Target, an XRE family transcriptional regulator from Paenibacillaceae: MAKRRFVTNIQEVRKERGMTQQEVGQGFRKPVDITMISRWERGVVRPTATNLLELARVLKINPAKLHFVEDRQDSL

Starting nanobody: QVQLVETGGGLVQPGGSLRLSCTASGFSSTLSLMTWYRQAPGKQRELVAVITGSGTLTNYTDSVRGRFTISRDNTKNMVYLQMNSLKPEDTAVYYCNVLYSDSWGQGTQVTVSS

Folding the sequences together gives this model.
């Protein structure tokens, strides 16, 4: 199913903050389901720009420090 | 300051193998992605492989997928690149880095030639 995956540090940041996936999802203005948090963490789906900013706020991290690297050689 | 030392390069025949090692110092966060890049003469530096700080996710550029394996040992603060089935096109200076870092090591030369 997950043909194109991103390598992302979302899970590492969440664990560093001592938060569960449920706590992260509940921190959004419109709560995000645990399944979507898991898909973001596994690099299956890239968050939208709006969700990325909210995710960074919930995780208390500069959005520029949330990384997503695809398998293609895009500019880093 | 992050300091990076790449080792393990050399001259090898096509089809051969090399294992590159990267020692990172001044680096203490599992939040950072670790990368291998390469730069062939006259070409731009290109991303080869990436690994999460915990080692849970990896990815590769298409030209090396199935031949190269990135790994890390966090107890030794080491990142590795196992390169199998080497081709002349893999000839380059190889660099490791923390993603988006401006600090670069000297790199290690890999030359694949018959």
């Amino acid at each position: 199913m997950a043909k194109r995956r991103f390598v992302t540090n979302i899970q590492e940041v969440r664990k560093e903050r001592g938060m569960t996936q449920q706590e992260v999802g509940q921190g959004f203005r419109k709560p995000v389901d645990i399944t979507m948090i898991s898909r973001w963490e596994r690099g299956v789906v890239r968050p939208t720009a709006t969700n990325l900013l909210e995710l960074a706020r919930v995780l208390k991290i500069n959005p520029a420090k949330l990384h997503f690297v695809e398998d293609r050689q895009d500019s880093l | 300051q992050v300091q990076l030392v790449e080792t393990g390069g050399g001259l090898v025949q096509p089809g051969g193998s090399l294992r590159l090692s990267c020692t990172a110092s001044g680096f203490s966060s599992t939040l950072s992605l670790m990368t291998w890049y390469r730069q062939a003469p006259g070409k731009q530096r290109e991303l080869v492989a990436v690994i999460t700080g915990s080692g849970t996710l990896t990815n590769y550029t298409d030209s090396v997928r199935g031949r190269f394996t990135i790994s890390r040992d966090n107890t030794k603060n080491m990142v590795y690149l196992q390169m199998n089935s080497l081709k002349p096109e893999d000839t380059a200076v190889y660099y490791c880095n923390v993603l988006y870092s401006d600090s670069w090591g000297q790199g290690t030369q890999v030359t694949v030639s018959s």

The site spans the target's strand residues V7, T8, V69 and D71, loop residues N9 and H67, and a helix bearing E12, V13 and E16. Numbering runs sequentially along each chain, without an antibody scheme. Substitutions are always in the nanobody, and each mutant is compared with the baseline, the best design so far. All structures and outcomes here are computed, not measured.

## Mutant 1

What does N59G+L99F, in CDR2 and CDR3, do to the starting design?

Result: The modelled interface improves, making this the baseline. G59 gives up packing against target D71, but neighboring Y60 gains a backbone hydrogen bond to it, perhaps because glycine allows a closer approach. F99 covers target H67 and V69, as leucine did. Either substitution could be responsible.

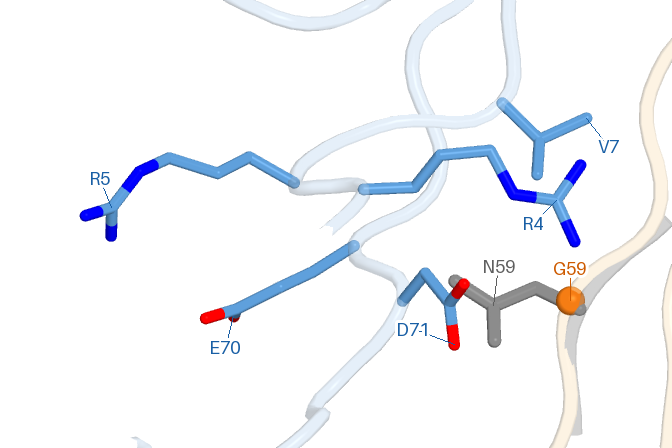
N59G near target V7 and D71, with the old side chain gray, the new orange and target residues blue. Here and below, any dashes link polar atoms that lie close in one sampled model; only those that persist from model to model count as bonds in the text.

## Mutant 2

How does the CDR2 pair I51V+T52N fare?

Result: It ranks higher and becomes the baseline. N52 hydrogen-bonds to and packs against target E12, like threonine before it, while V51 grazes target V7. Binder S54 and T56 each lose an interaction with E12, so the contacts leave the gain unexplained.

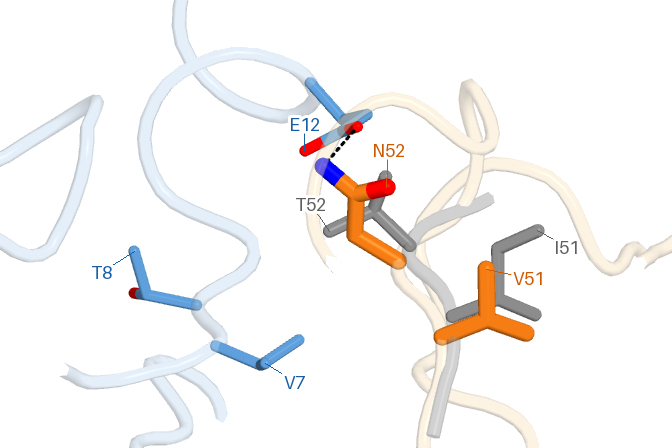
T52N and I51V beside target V7, T8 and E12.

## Mutant 3

Is there room in CDR2 for V50F+S54T?

Result: Predicted affinity falls sharply, and the nanobody docks differently. F50 reaches target T8 and H67 beyond valine's V7 and V69, but T54 loses serine's hydrogen bonds to target E12. The added bulk may displace the loop.

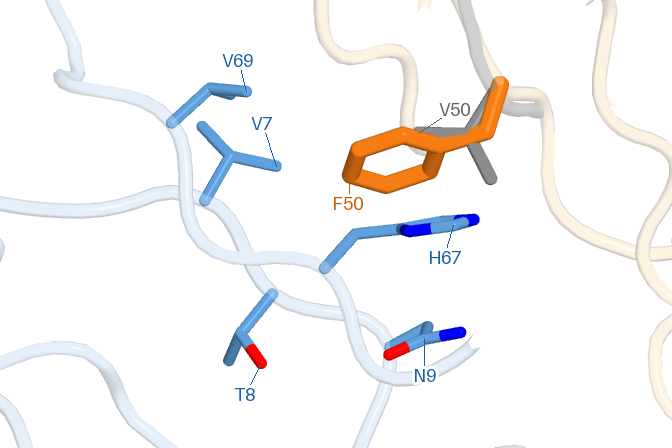
V50F near target V7, T8, H67 and V69, with the old binder laid onto the new pose.

## Mutant 4

What follows from V51I+N52S in CDR2?

Result: The ranking is essentially unchanged, and the baseline stays. I51 only brushes target V7, as valine does. S52 keeps the hydrogen bond to target E12 without the packing, while binder G53 and S54 gain contacts there that may compensate.

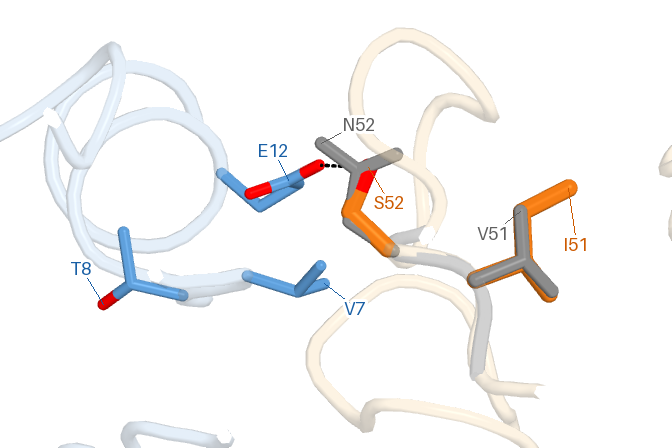
N52S and V51I beside target V7, T8 and E12.

## Mutant 5

What happens with G59T+F99R, in CDR2 and CDR3?

Result: The modelled interface deteriorates badly. T59 packs against target V7, but binder Y60 and R65 lose their hydrogen bonds to target D71 and R72. R99 still touches target V69 but leaves H67, which an aromatic ring probably suits better.

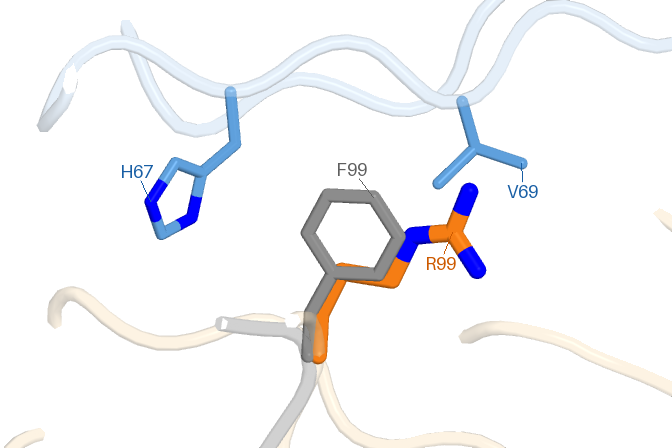
F99R beside target H67 and V69.

## Mutant 6

How does N52Y+Y100K, in CDR2 and CDR3, compare?

Result: It ranks far lower, with no reliable pose from which to read contacts. In the baseline, N52 bonds to target E12 and Y100 rests on target H67. Tyrosine may be too large at 52, though the lysine cannot be cleared of blame.

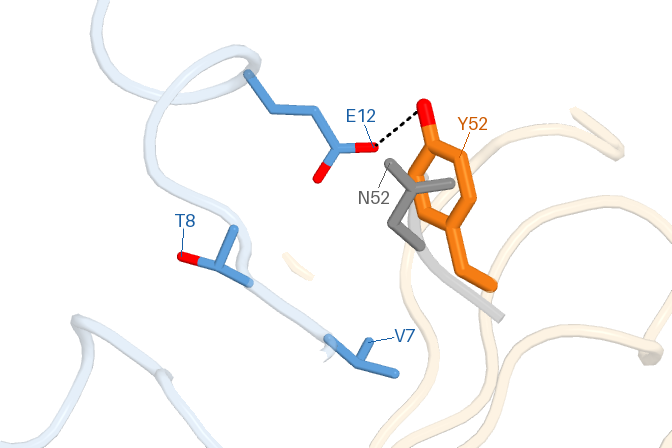
N52Y near target V7, T8 and E12.

## Mutant 7

What comes of L33Q in CDR1 with G53S in CDR2?

Result: A much weaker binder is expected, and the pose shifts. Q33 hydrogen-bonds to target E12 and H67 but abandons leucine's packing on V7 and T8, while S53 makes no lasting contact. Binder L31 loses its hold on target N9, E12 and E16. The new polar bonds apparently cannot replace the nonpolar fit.

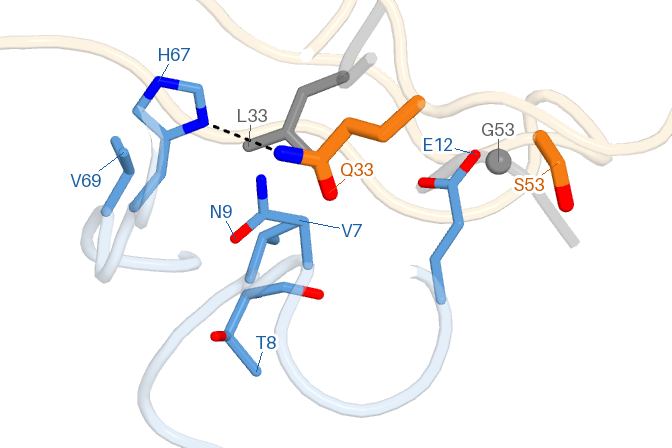
L33Q and G53S near target V7, N9, E12 and H67.

## Mutant 8

Can the CDR2 glycines take G53Y+G59H?

Result: The pair is predicted to destabilize the complex greatly. Y53 packs against target E12 and H59 against D71, yet the backbone hydrogen bonds of binder S54 and Y60 to those same residues disappear. The rings plausibly hold the main chain away.

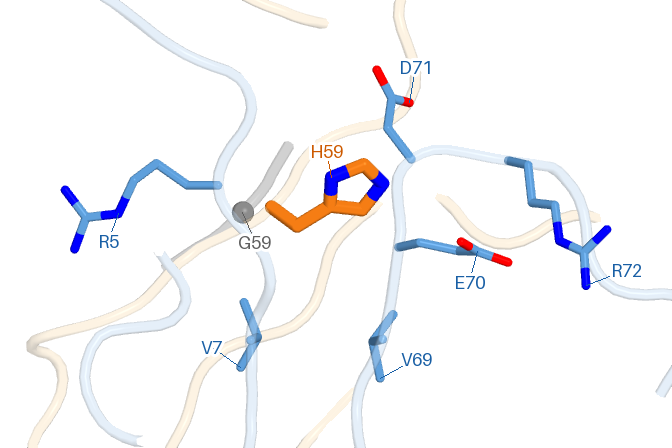
G59H near target V7, V69 and D71.

## Mutant 9

Where does V51E+S54F, in CDR2, rank?

Result: It ranks far lower, and no dependable pose emerges. Phenylalanine lacks the hydroxyl that S54 offers target E12, and glutamate puts a charge where V51 skims the nonpolar target V7. Either could be costly.

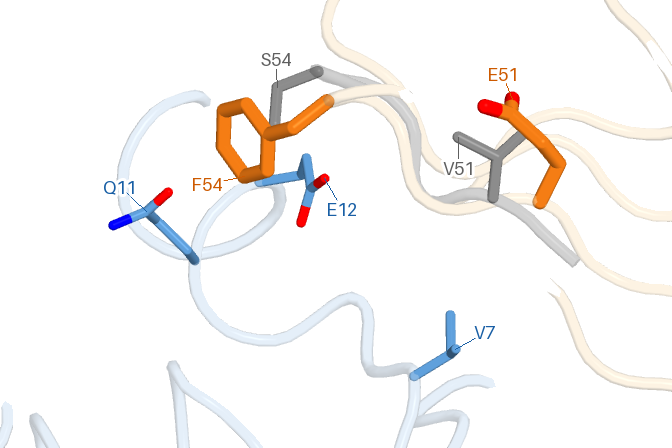
S54F and V51E near target V7, Q11 and E12.

## Mutant 10

What is the effect of L31I in CDR1 with Y100R in CDR3?

Result: Predicted affinity rises, and both substitutions join the baseline. I31 retains the backbone hydrogen bond to target N9 and the packing on E12, V13 and E16. R100 lies against target H67, as tyrosine did. With the same partners before and after, the source of the gain is unclear.

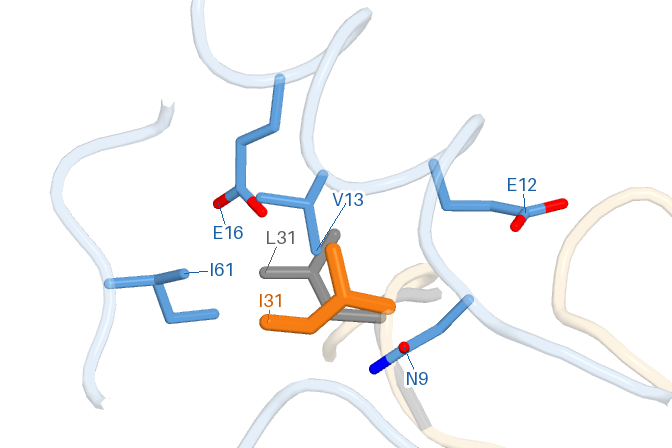
L31I beside target N9, E12, V13 and E16.

## Mutant 11

How does G53S+G59N in CDR2 turn out?

Result: The modelled interface deteriorates markedly. S53, like glycine, hardly meets target E12. N59 bonds to the backbone of target R5 and packs on D71, and binder T30 gains a bond to target E16. However, Y60 again loses its backbone bond to D71, a likely cost.

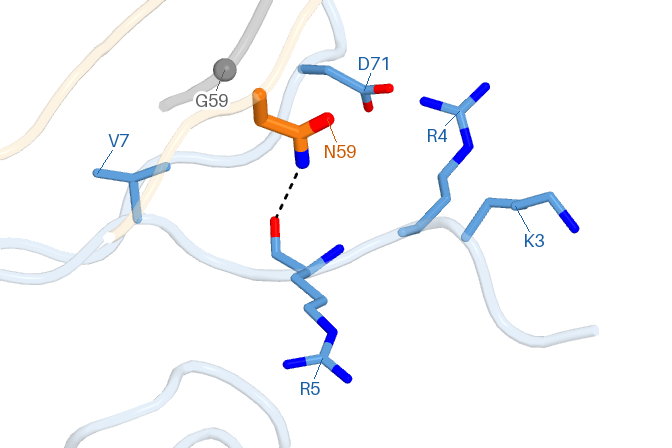
G59N near target R5, V7 and D71.

## Mutant 12

What about V50I in CDR2 with F99N in CDR3?

Result: This is expected to be a far weaker binder. I50 keeps valine's partners, target V7 and V69. N99 gains a hydrogen bond to target H67 but lets go of V69, suggesting that nonpolar coverage matters more, although I50 may also contribute.

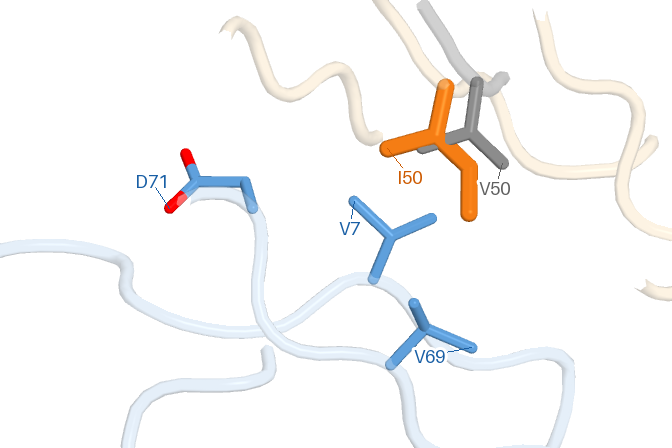
V50I beside target V7, V69 and D71.

## Mutant 13

What does N52S+G59N do in CDR2?

Result: Predicted affinity falls steeply. This time S52 forms no hydrogen bond to target E12. N59 reaches target R5 and D71, but Y60's bond to D71 is lost and binder D62 sits near that like charge. Since mutant 4 tolerates S52, suspicion rests mainly on N59.

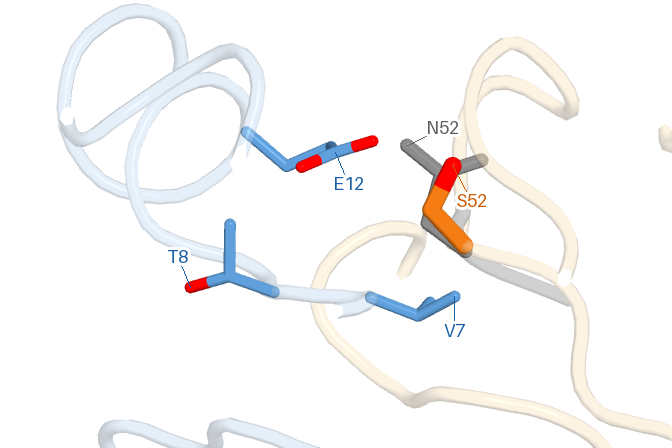
N52S near target V7, T8 and E12.

## Mutant 14

And V51I+G59N, also in CDR2?

Result: It ranks much lower. I51 skims target V7 just as valine does, while N59 again engages target R5 and D71 as Y60's backbone bond disappears. Mutant 4 also tolerates I51, so losing glycine is the likelier cause.

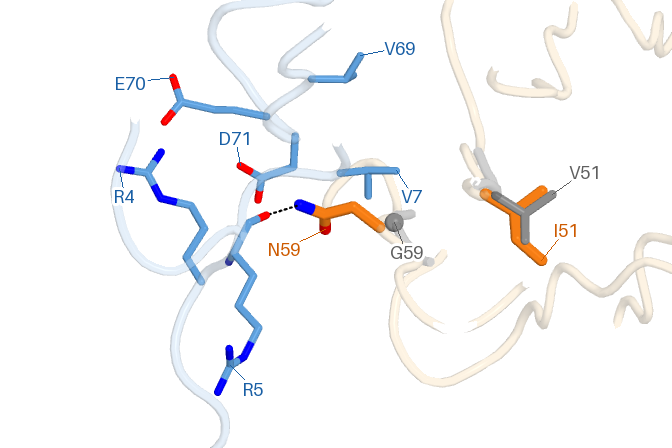
G59N and V51I near target R5, V7 and D71.

## Mutant 15

What do two serines, L33S+F99S, do in CDR1 and CDR3?

Result: They are predicted to destabilize the complex severely. S33 trades packing on target V7, N9 and H67 for hydrogen bonds to E12, and S99 leaves H67 and V69 for N9. The pose shifts and binder I31 loses its grip on N9, E12 and V13. Serines are probably too small and polar here.

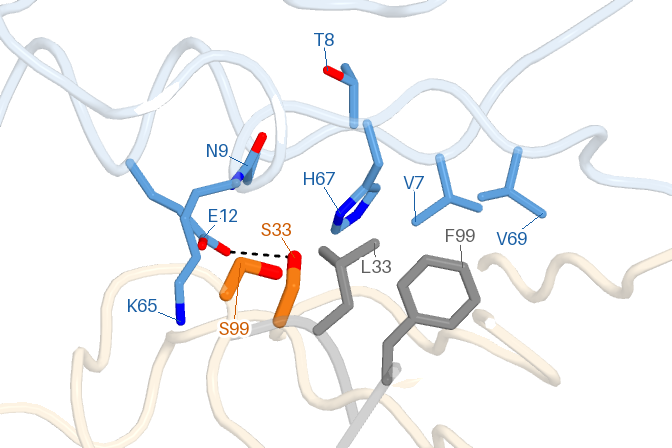
L33S and F99S near target V7, N9, E12, H67 and V69.

## Mutant 16

How do the small CDR2 additions V50I+G53S fare?

Result: The modelled interface deteriorates considerably. I50 still packs on target V7 and V69, and S53 scarcely touches E12. Binder T30 gains a bond to target E16, but S54 loses its backbone bond to E12. Either addition might distort a closely fitted loop.

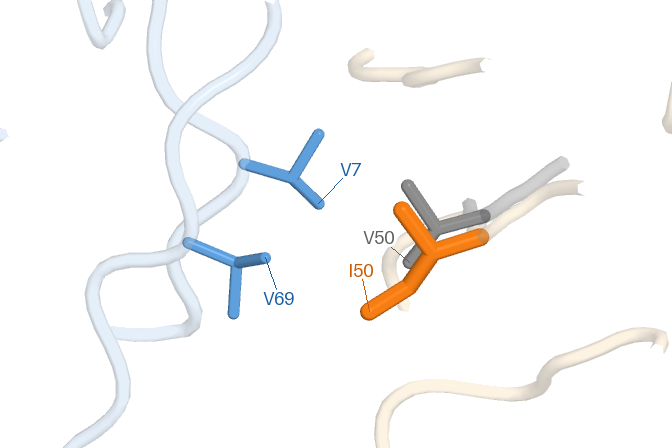
V50I beside target V7 and V69.

## Mutant 17

What results from L33N in CDR1 with S54N in CDR2?

Result: A much weaker binder is expected. N33 hydrogen-bonds to target T8, E12 and H67 but leaves V7, while N54 loses serine's hold on E12. As with the other polar replacements at 33, the pose shifts and binder residue 31 loses its bond to target N9.

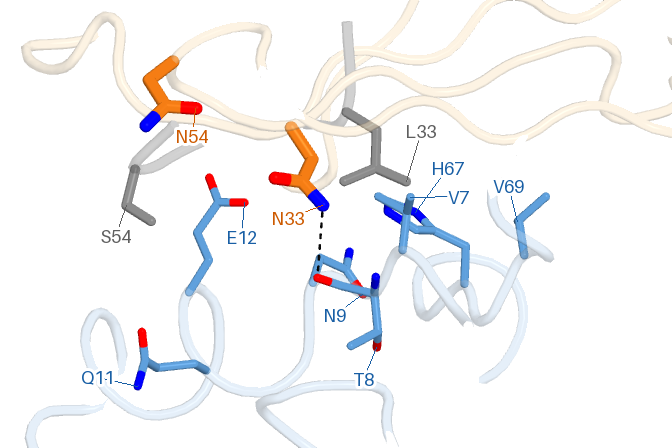
L33N and S54N near target V7, T8, E12 and H67.

## What this target wants

The best design is mutant 10, which carries L31I, I51V, T52N, N59G, L99F and Y100R. It ranks far above the start, and its interface is predicted with confidence.

Final sequence: QVQLVETGGGLVQPGGSLRLSCTASGFSSTISLMTWYRQAPGKQRELVAVVNGSGTLTGYTDSVRGRFTISRDNTKNMVYLQMNSLKPEDTAVYYCNVFRSDSWGQGTQVTVSS

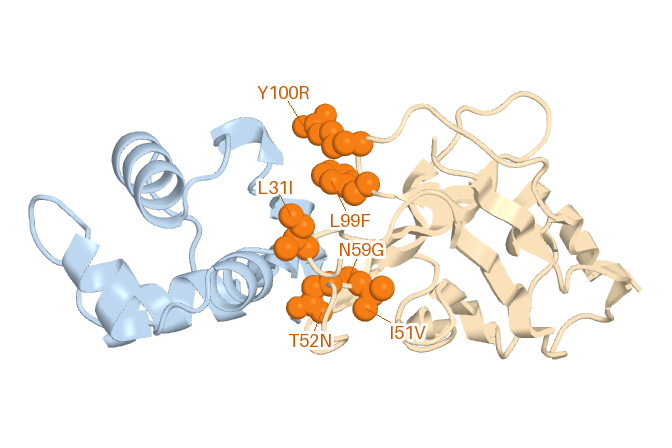
The whole final complex, target pale blue and binder pale orange, with side chains that differ from the start as orange spheres.

Because substitutions come in pairs, preferences at single positions are inferences. The predictions favor nonpolar binder residues over the target's V7, H67 and V69: leucine at 33, valine at 50 and phenylalanine at 99, with L57 also covering V7. An aliphatic residue at 31 lies along the target's helix, and arginine at 100 rests on H67.

Target E12 is best served by small hydrogen-bond donors, N52 and S54, with glycine between them. Glycine at 59 appears to let binder Y60 bond through its backbone to target D71, which also forms a salt bridge with framework R65.

The predictions disfavor polar replacements at 33 and 99, larger residues at 50 and 54, aromatic bulk at 52, and any of the tested side chains at 53 or 59. Extra hydrogen bonds do not rescue designs that give up the nonpolar packing or the close backbone contacts.